# Fitting a minibinder to a sterol carrier protein

How can a small helical protein grip a surface where greasy side chains lie among lysines and loops? Nonpolar groups favor burial, but charges and backbone groups need partners if they are to give up water. A site on a sterol carrier protein from Pseudonocardia poses this problem to a 90-residue binder.

The target sequence: MPKVAMATVRATIATHRPGRANRGPIEESCRGHLVGHTARQSTGRSRVVAAFENEDEVYRFLGGVFRIGMQDPDLVAKLKPSGVVLRVTYTDPDAVITVDMPNAELYTGAGQGPDPNVELFMSADTGNRFWLGKVVLPVALAKGQVRAKGPVAKLLTVLPLAKGLFGPYRQSLQEAGRADLLDA

The starting binder: DSFYNYYDFFLKSLLRLLRQVARLFRERRRMSEEEYRRRLRELFDRFENRLEEEYKGSSPAIKEAFRSLIDYIENELFENPDFEEFLEDV

In silico complex, binder last:
Amino acid sequence: MPKVAMATVRATIATHRPGRANRGPIEESCRGHLVGHTARQSTGRSRVVAAFENEDEVYRFLGGVFRIGMQDPDLVAKLKPSGVVLRVTYTDPDAVITVDMPNAELYTGAGQGPDPNVELFMSADTGNRFWLGKVVLPVALAKGQVRAKGPVAKLLTVLPLAKGLFGPYRQSLQEAGRADLLDA
Amino acid sequence: DSFYNYYDFFLKSLLRLLRQVARLFRERRRMSEEEYRRRLRELFDRFENRLEEEYKGSSPAIKEAFRSLIDYIENELFENPDFEEFLEDV
Repeated sequence: MPKVAMATVRATIATHRPGRANRGPIEESCRGHLVGHTARQSTGRSRVVAAFENEDEVYRFLGGVFRIGMQDPDLVAKLKPSGVVLRVTYTDPDAVITVDMPNAELYTGAGQGPDPNVELFMSADTGNRFWLGKVVLPVALAKGQVRAKGPVAKLLTVLPLAKGLFGPYRQSLQEAGRADLLDA
Repeated sequence: DSFYNYYDFFLKSLLRLLRQVARLFRERRRMSEEEYRRRLRELFDRFENRLEEEYKGSSPAIKEAFRSLIDYIENELFENPDFEEFLEDV
């Protein structure tokens, strides 16, 4: 097993690297939906790379991976006993997904679905990176990159089941011609 | 209600662990790979023991939930080669 504790590992850990390699100065906002103007920055590096252009893409891809999970009988059998009704509120773009695990149902849109008992708040970019397997959710929570309300420990007990969906998620991006998101 | 208090303690303990690992990593050139790994294990064991002590009087369901969280962190810390990205800004 490779030990990357040498100097190289330190540079990687202390950084920014490599997960940040392509990003230097990512602008805050990524709203590729109704605007051409974010694509027209005056500098040669003006294009802000957003994971998703609009909320419909969030529902297509992030909602899609939840939908794949809710249609998998083996996962559903493990998720239903959790009692978790999860709502994830995304920014950049704004979007809301509610996952009713007891009933194996997915809702998209603000105010849709049953009242959640666990809520997460994150950027849509973070949502993409999670399903790519690039976000350790407890660490993101500890660092404040993701915020949570409710009995989050209950959600985290089913978190390992998400790993089985990382492959299907990557495949969905490839099939939709969005392989650009794989390197996020 | 109890989940919230235990969860807050978990996050604070995890942040402490991450800071300790970041410091250890910055000093790794002053030790062998074997010594680095030994100290990394010691940091994790202290993190784990603190949580187990805090949860000693909790219900079996709470213990199981946080056991799972602790195991998840262990796996990421020792088996995920990209874990260092999460030490950024710690």

All structures and binding effects here are computed, and none is measured. Each design is compared with its parent, the best design so far. Edited positions always belong to the binder.

## 1. Positions 73 and 80

How does binding shift with I to V at position 73 and N to T at position 80? It is predicted to shift downward, with no reliable pose. In the parent, I73 rests on the target's P138 and N80 grazes V136. Valine may fall short of the proline, but either edit could be responsible.

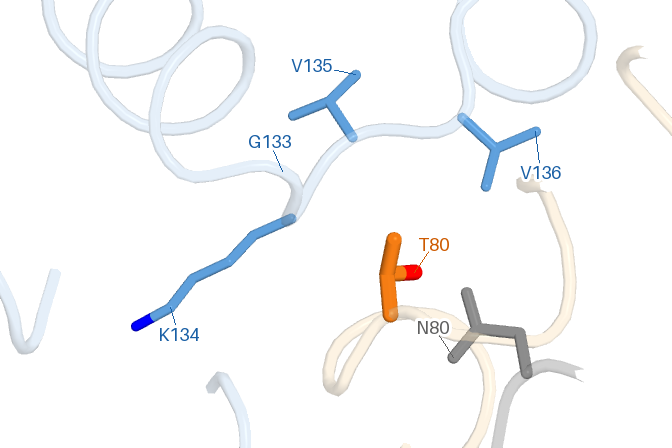
N to T at position 80, overlaid on the parent's pose near target G133 to V136, with the old side chain gray, the new orange and the target blue. Only one of the repeated predictions is pictured each time, with dashes for its possible hydrogen bonds; the description keeps to bonds found in a majority of the models.

## 2. Positions 15 and 86

How do L to G at position 15 and F to S at position 86 compare with the parent? The design probably underperforms it and cannot be placed confidently. L15 covers the target's A142, while F86 lies against K134 and V136. Both edits remove nonpolar surface, and glycine may also loosen helix 1.

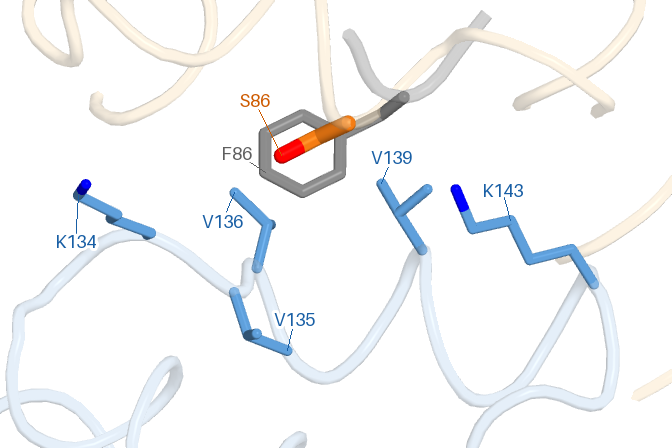
F to S at position 86, beside target K134, V136 and K143.

## 3. Positions 15, 28, 66 and 87

Would you order a design with L to I at position 15, R to G at 28, F to L at 66 and L to E at 87? Predicted binding drops, and the pose is uncertain. Only L15 and F66 have steady contacts to lose, with the target's A142 and A153, though the other edits could disturb the binder's fold.

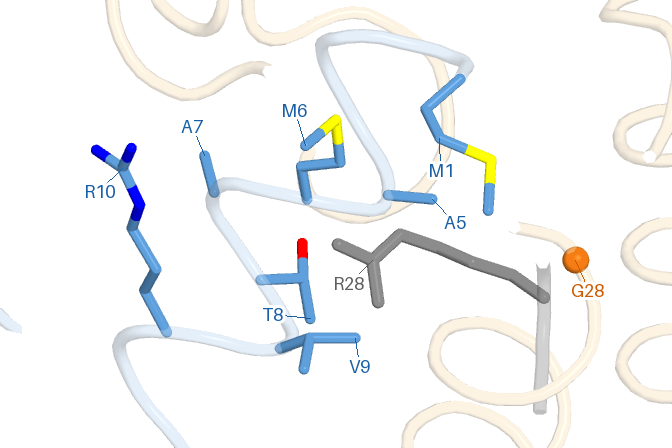
R to G at position 28, with target M1 and A5 to R10.

## 4. Positions 25 and 82

Would F to A at position 25 with D to Y at position 82 bind better or worse? Better, in the prediction, so both edits carry forward. Neither position touches the target steadily, before or after. The pose moves and the binder's Y72 leaves the target's V136, but the contacts do not explain the gain.

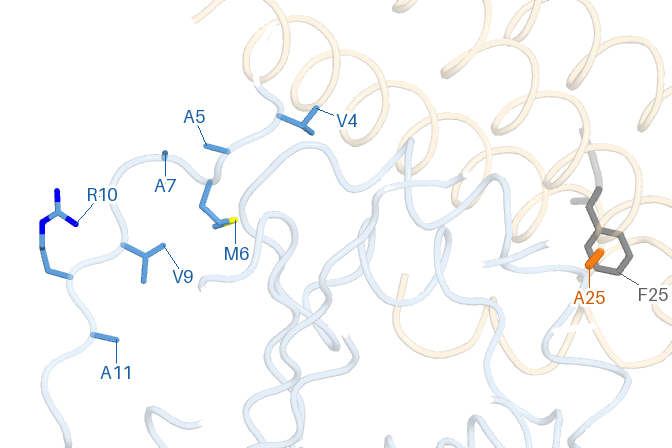
F to A at position 25, with target V4 to A7 and V9 to A11.

## 5. Position 72

What does Y to V at position 72 do to affinity? It lowers predicted affinity sharply, leaving no dependable pose. From helix 3, the tyrosine spans the target's P138, L159 and P160. Short, branched valine probably cannot cover that broad nonpolar patch.

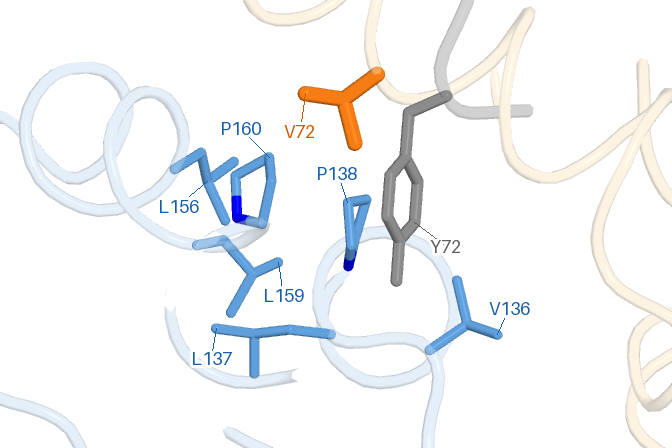
Y to V at position 72, among target P138, L159 and P160.

## 6. Position 3

Is F to V at position 3 a gain, a loss or a wash? A predicted loss. Near the start of helix 1, F3 lies against the target's P151 and A153, whereas valine only brushes A153 in a shifted pose. The ring's reach seems to help seat this end.

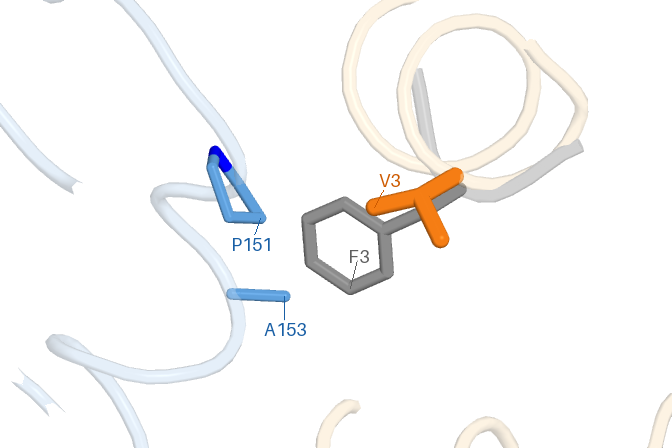
F to V at position 3, near target P151 and A153, with the parent overlaid on the new pose.

## 7. Positions 3, 18, 68 and 76

Does binding move with F to Q at position 3, L to V at 18, S to I at 68 and E to K at 76? It falls steeply in the prediction, and no clear pose emerges. The parent's E76 forms a salt bridge with the target's K163, so lysine could bring repulsion. Losing F3's ring or L18's reach toward target V139 may also count.

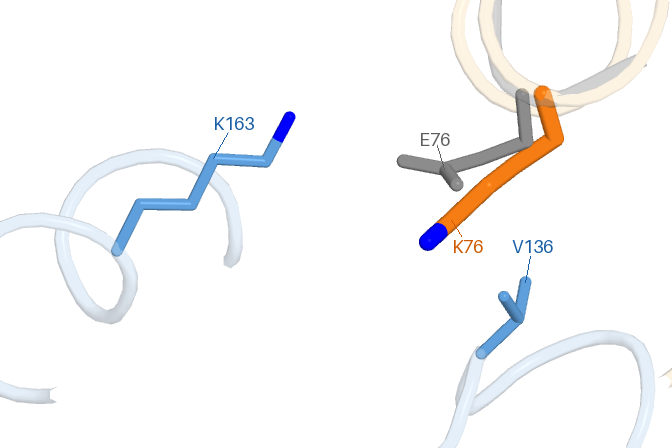
E to K at position 76, overlaid on the parent's pose near target V136 and K163.

## 8. Positions 3, 65, 72 and 83

How do F to Y at position 3, A to I at 65, Y to K at 72 and F to L at 83 fare? They probably underperform the parent. I65 gains the target's T157, but Y3 misses P151, K72 abandons the P138 patch and L83 lets go of V139. As the pose shifts, the binder's I73 packing and E76 salt bridge also disappear. The losses plausibly outweigh the new contact.

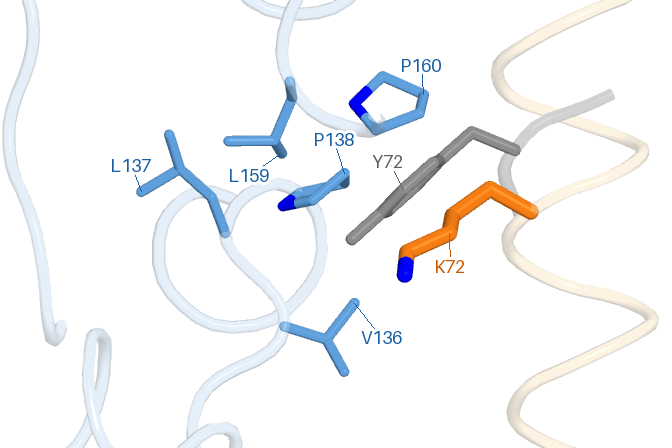
Y to K at position 72, with target V136, P138, L159 and P160.

## 9. Position 11

Is L to I at position 11 worth ordering? Computed binding drops, with no trustworthy pose. L11 fits against the target's L141 and A142. Isoleucine is equally large but branches nearer the backbone, which suggests that shape matters here as well as greasiness.

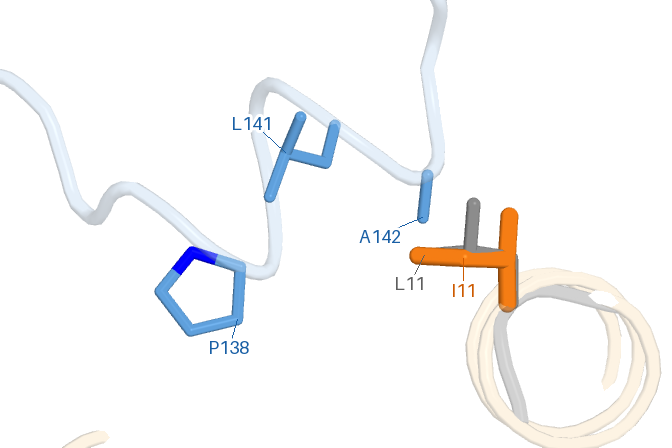
L to I at position 11, overlaid on the parent's pose near target L141 and A142.

## 10. Position 86

Would F to N at position 86 bind better or worse than the parent? Far better, as modelled, and this becomes the parent. From helix 4, phenylalanine leans on the target's K134 to V136 loop and V139. Asparagine keeps the V136 contact and hydrogen bonds to the backbone of K134 and V136, while its own backbone still bonds to K143. The binder's N80 also gains a bond to the backbone of target G133, although L69 leaves A153.

An amide can both donate and accept hydrogen bonds, which probably suits exposed loop backbone. The serine tried earlier is shorter, and came with a second edit.

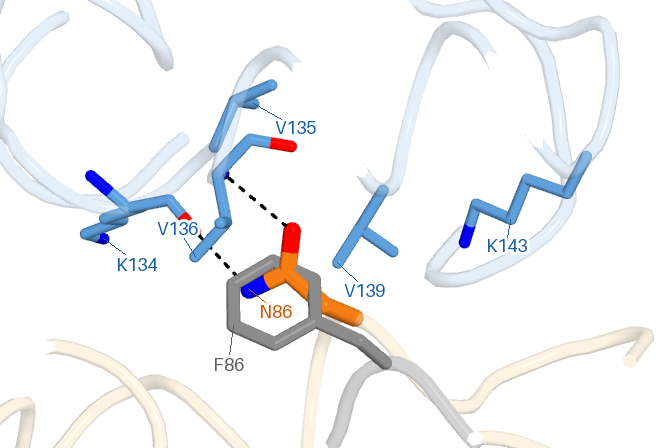
F to N at position 86, beside target K134, V136 and K143.

## 11. Positions 3, 7, 15 and 72

What happens to affinity with F to W at position 3, Y to A at 7, L to A at 15 and Y to F at 72? The prediction lowers it, and the pose moves. W3 and F72 keep their predecessors' contacts. A7, however, loses the target's V152, and A15 trades K143 for A142. Thinner packing along helix 1 is a plausible cause, though no edit is isolated.

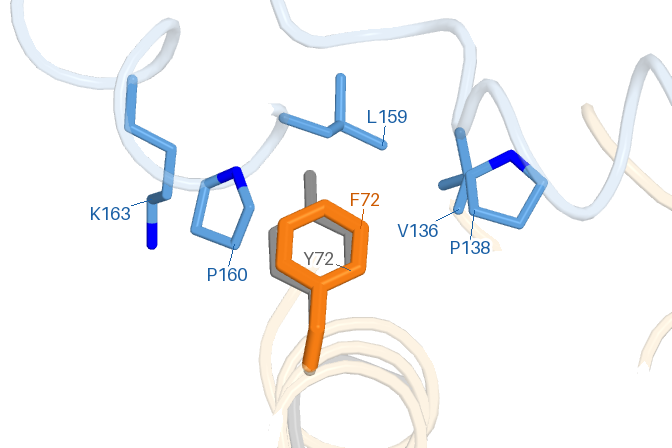
Y to F at position 72, near target P138, L159 and P160, with the parent overlaid on the new pose.

## 12. Positions 4, 65, 69 and 88

Gain, loss or wash for Y to E at position 4, A to E at 65, L to I at 69 and E to S at 88? A computed gain, and all four carry forward. Y4 merely skims the target's G150, whereas E4 meets P151 and hydrogen bonds to the V152 backbone. E65 settles against A153 and T157, I69 adds A153 to its L156 contact, and S88 adds a side-chain hydrogen bond to K143. Closer packing and better polar pairing may both help, but the credit cannot be divided.

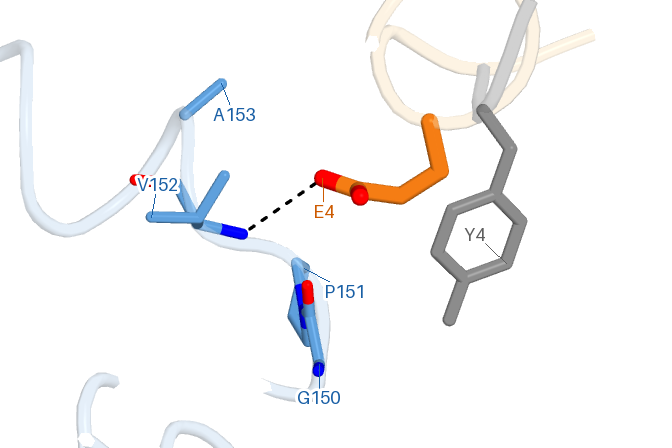
Y to E at position 4, beside target G150 to A153.

## 13. Positions 7, 76, 82 and 85

Which way does binding shift with Y to F at position 7, E to F at 76, Y to T at 82 and E to D at 85? Steeply downward, by prediction, without a credible pose. In the parent, Y7 meets the target's V152, E76 meets V136, Y82 now lies along K134, and E85 forms a salt bridge with R129. Even charge-preserving aspartate may be too short for that bridge, but any of these edits could contribute.

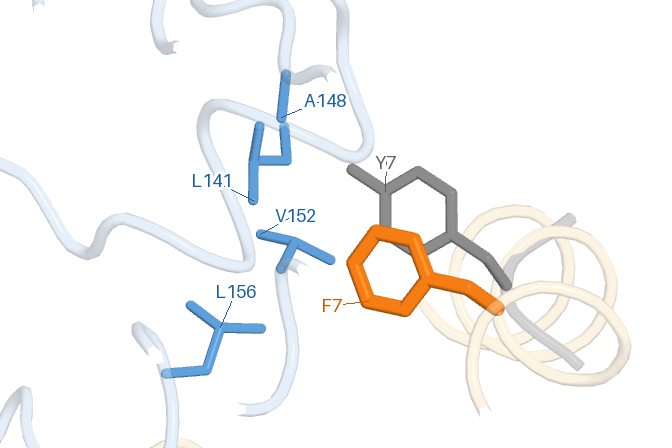
Y to F at position 7, overlaid on the parent's pose near target L141, V152 and L156.

## 14. Positions 76 and 90

How do E to Y at position 76 and V to E at position 90 measure up? They probably fall far below the parent, and the pose is unresolved. E76 rests on the target's V136 and the terminal V90 on K143. A ring may crowd the former spot, and glutamate near a lysine does not guarantee a salt bridge.

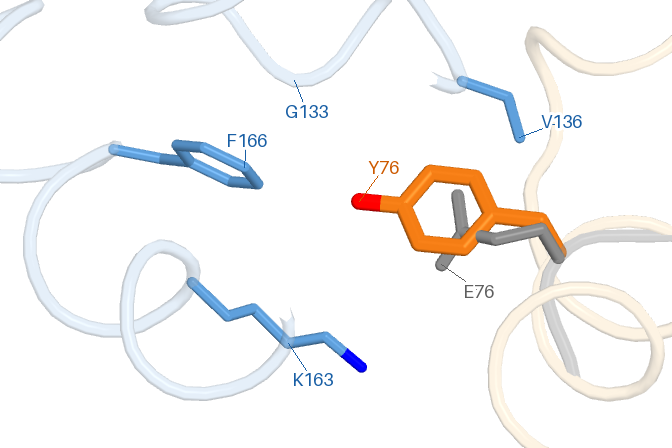
E to Y at position 76, overlaid on the parent's pose near target V136 and K163.

## 15. Positions 10 and 87

Should you order F to W at position 10 with L to W at position 87? Expected binding drops greatly. W10 presses on the target's P138, which F10 only grazes, while W87 loses leucine's light touch on K143. In the shifted pose, the binder's D89 pairs with K143, but E4 loses P151 and V152, and E65 loses T157. The added bulk may lever the binder out of place.

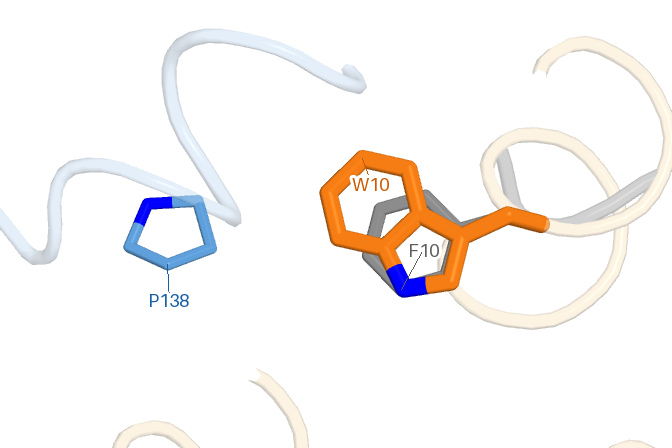
F to W at position 10, near target P138, with the parent overlaid on the new pose.

## What this target wants

Design 12 is the best overall, with a confidently modelled interface and predicted binding far better than the start's.

Its sequence: DSFENYYDFFLKSLLRLLRQVARLARERRRMSEEEYRRRLRELFDRFENRLEEEYKGSSPAIKEEFRSIIDYIENELFENPYFEENLSDV

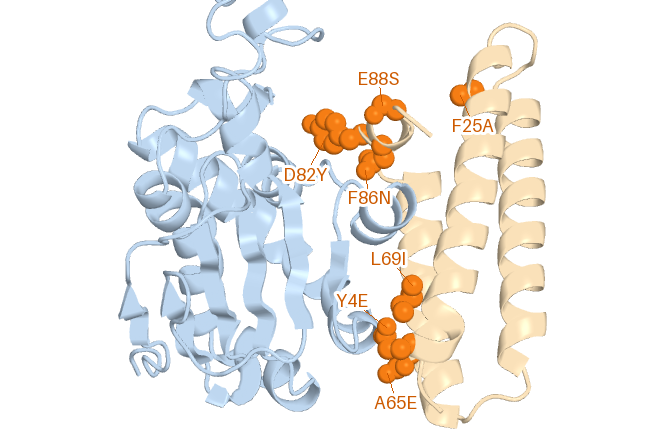
The final complex, with the target pale blue, the binder pale orange and side chains changed from the start as orange spheres.

The predictions favor a nonpolar center with polar partners around it. Single edits give the clearest guidance: phenylalanine over valine at position 3, leucine over isoleucine at 11, tyrosine over valine at 72, and asparagine over phenylalanine at 86, where the target's loop offers backbone hydrogen bonds.

Less directly, they favor keeping Y7, L14, L15, L18, I69, I73 and F83 against the target's nonpolar face. Around them, E4 and N80 bond to target backbone, E65 rests on A153 and T157, E85 pairs with R129, and S88 bonds to K143. E76 also seems worth keeping, since every design replacing it is predicted to fare far worse, though always with other edits.

The predictions argue against shrinking the central side chains, adding tryptophans at 10 and 87 together, or assuming that a residue of similar size will fit the same space.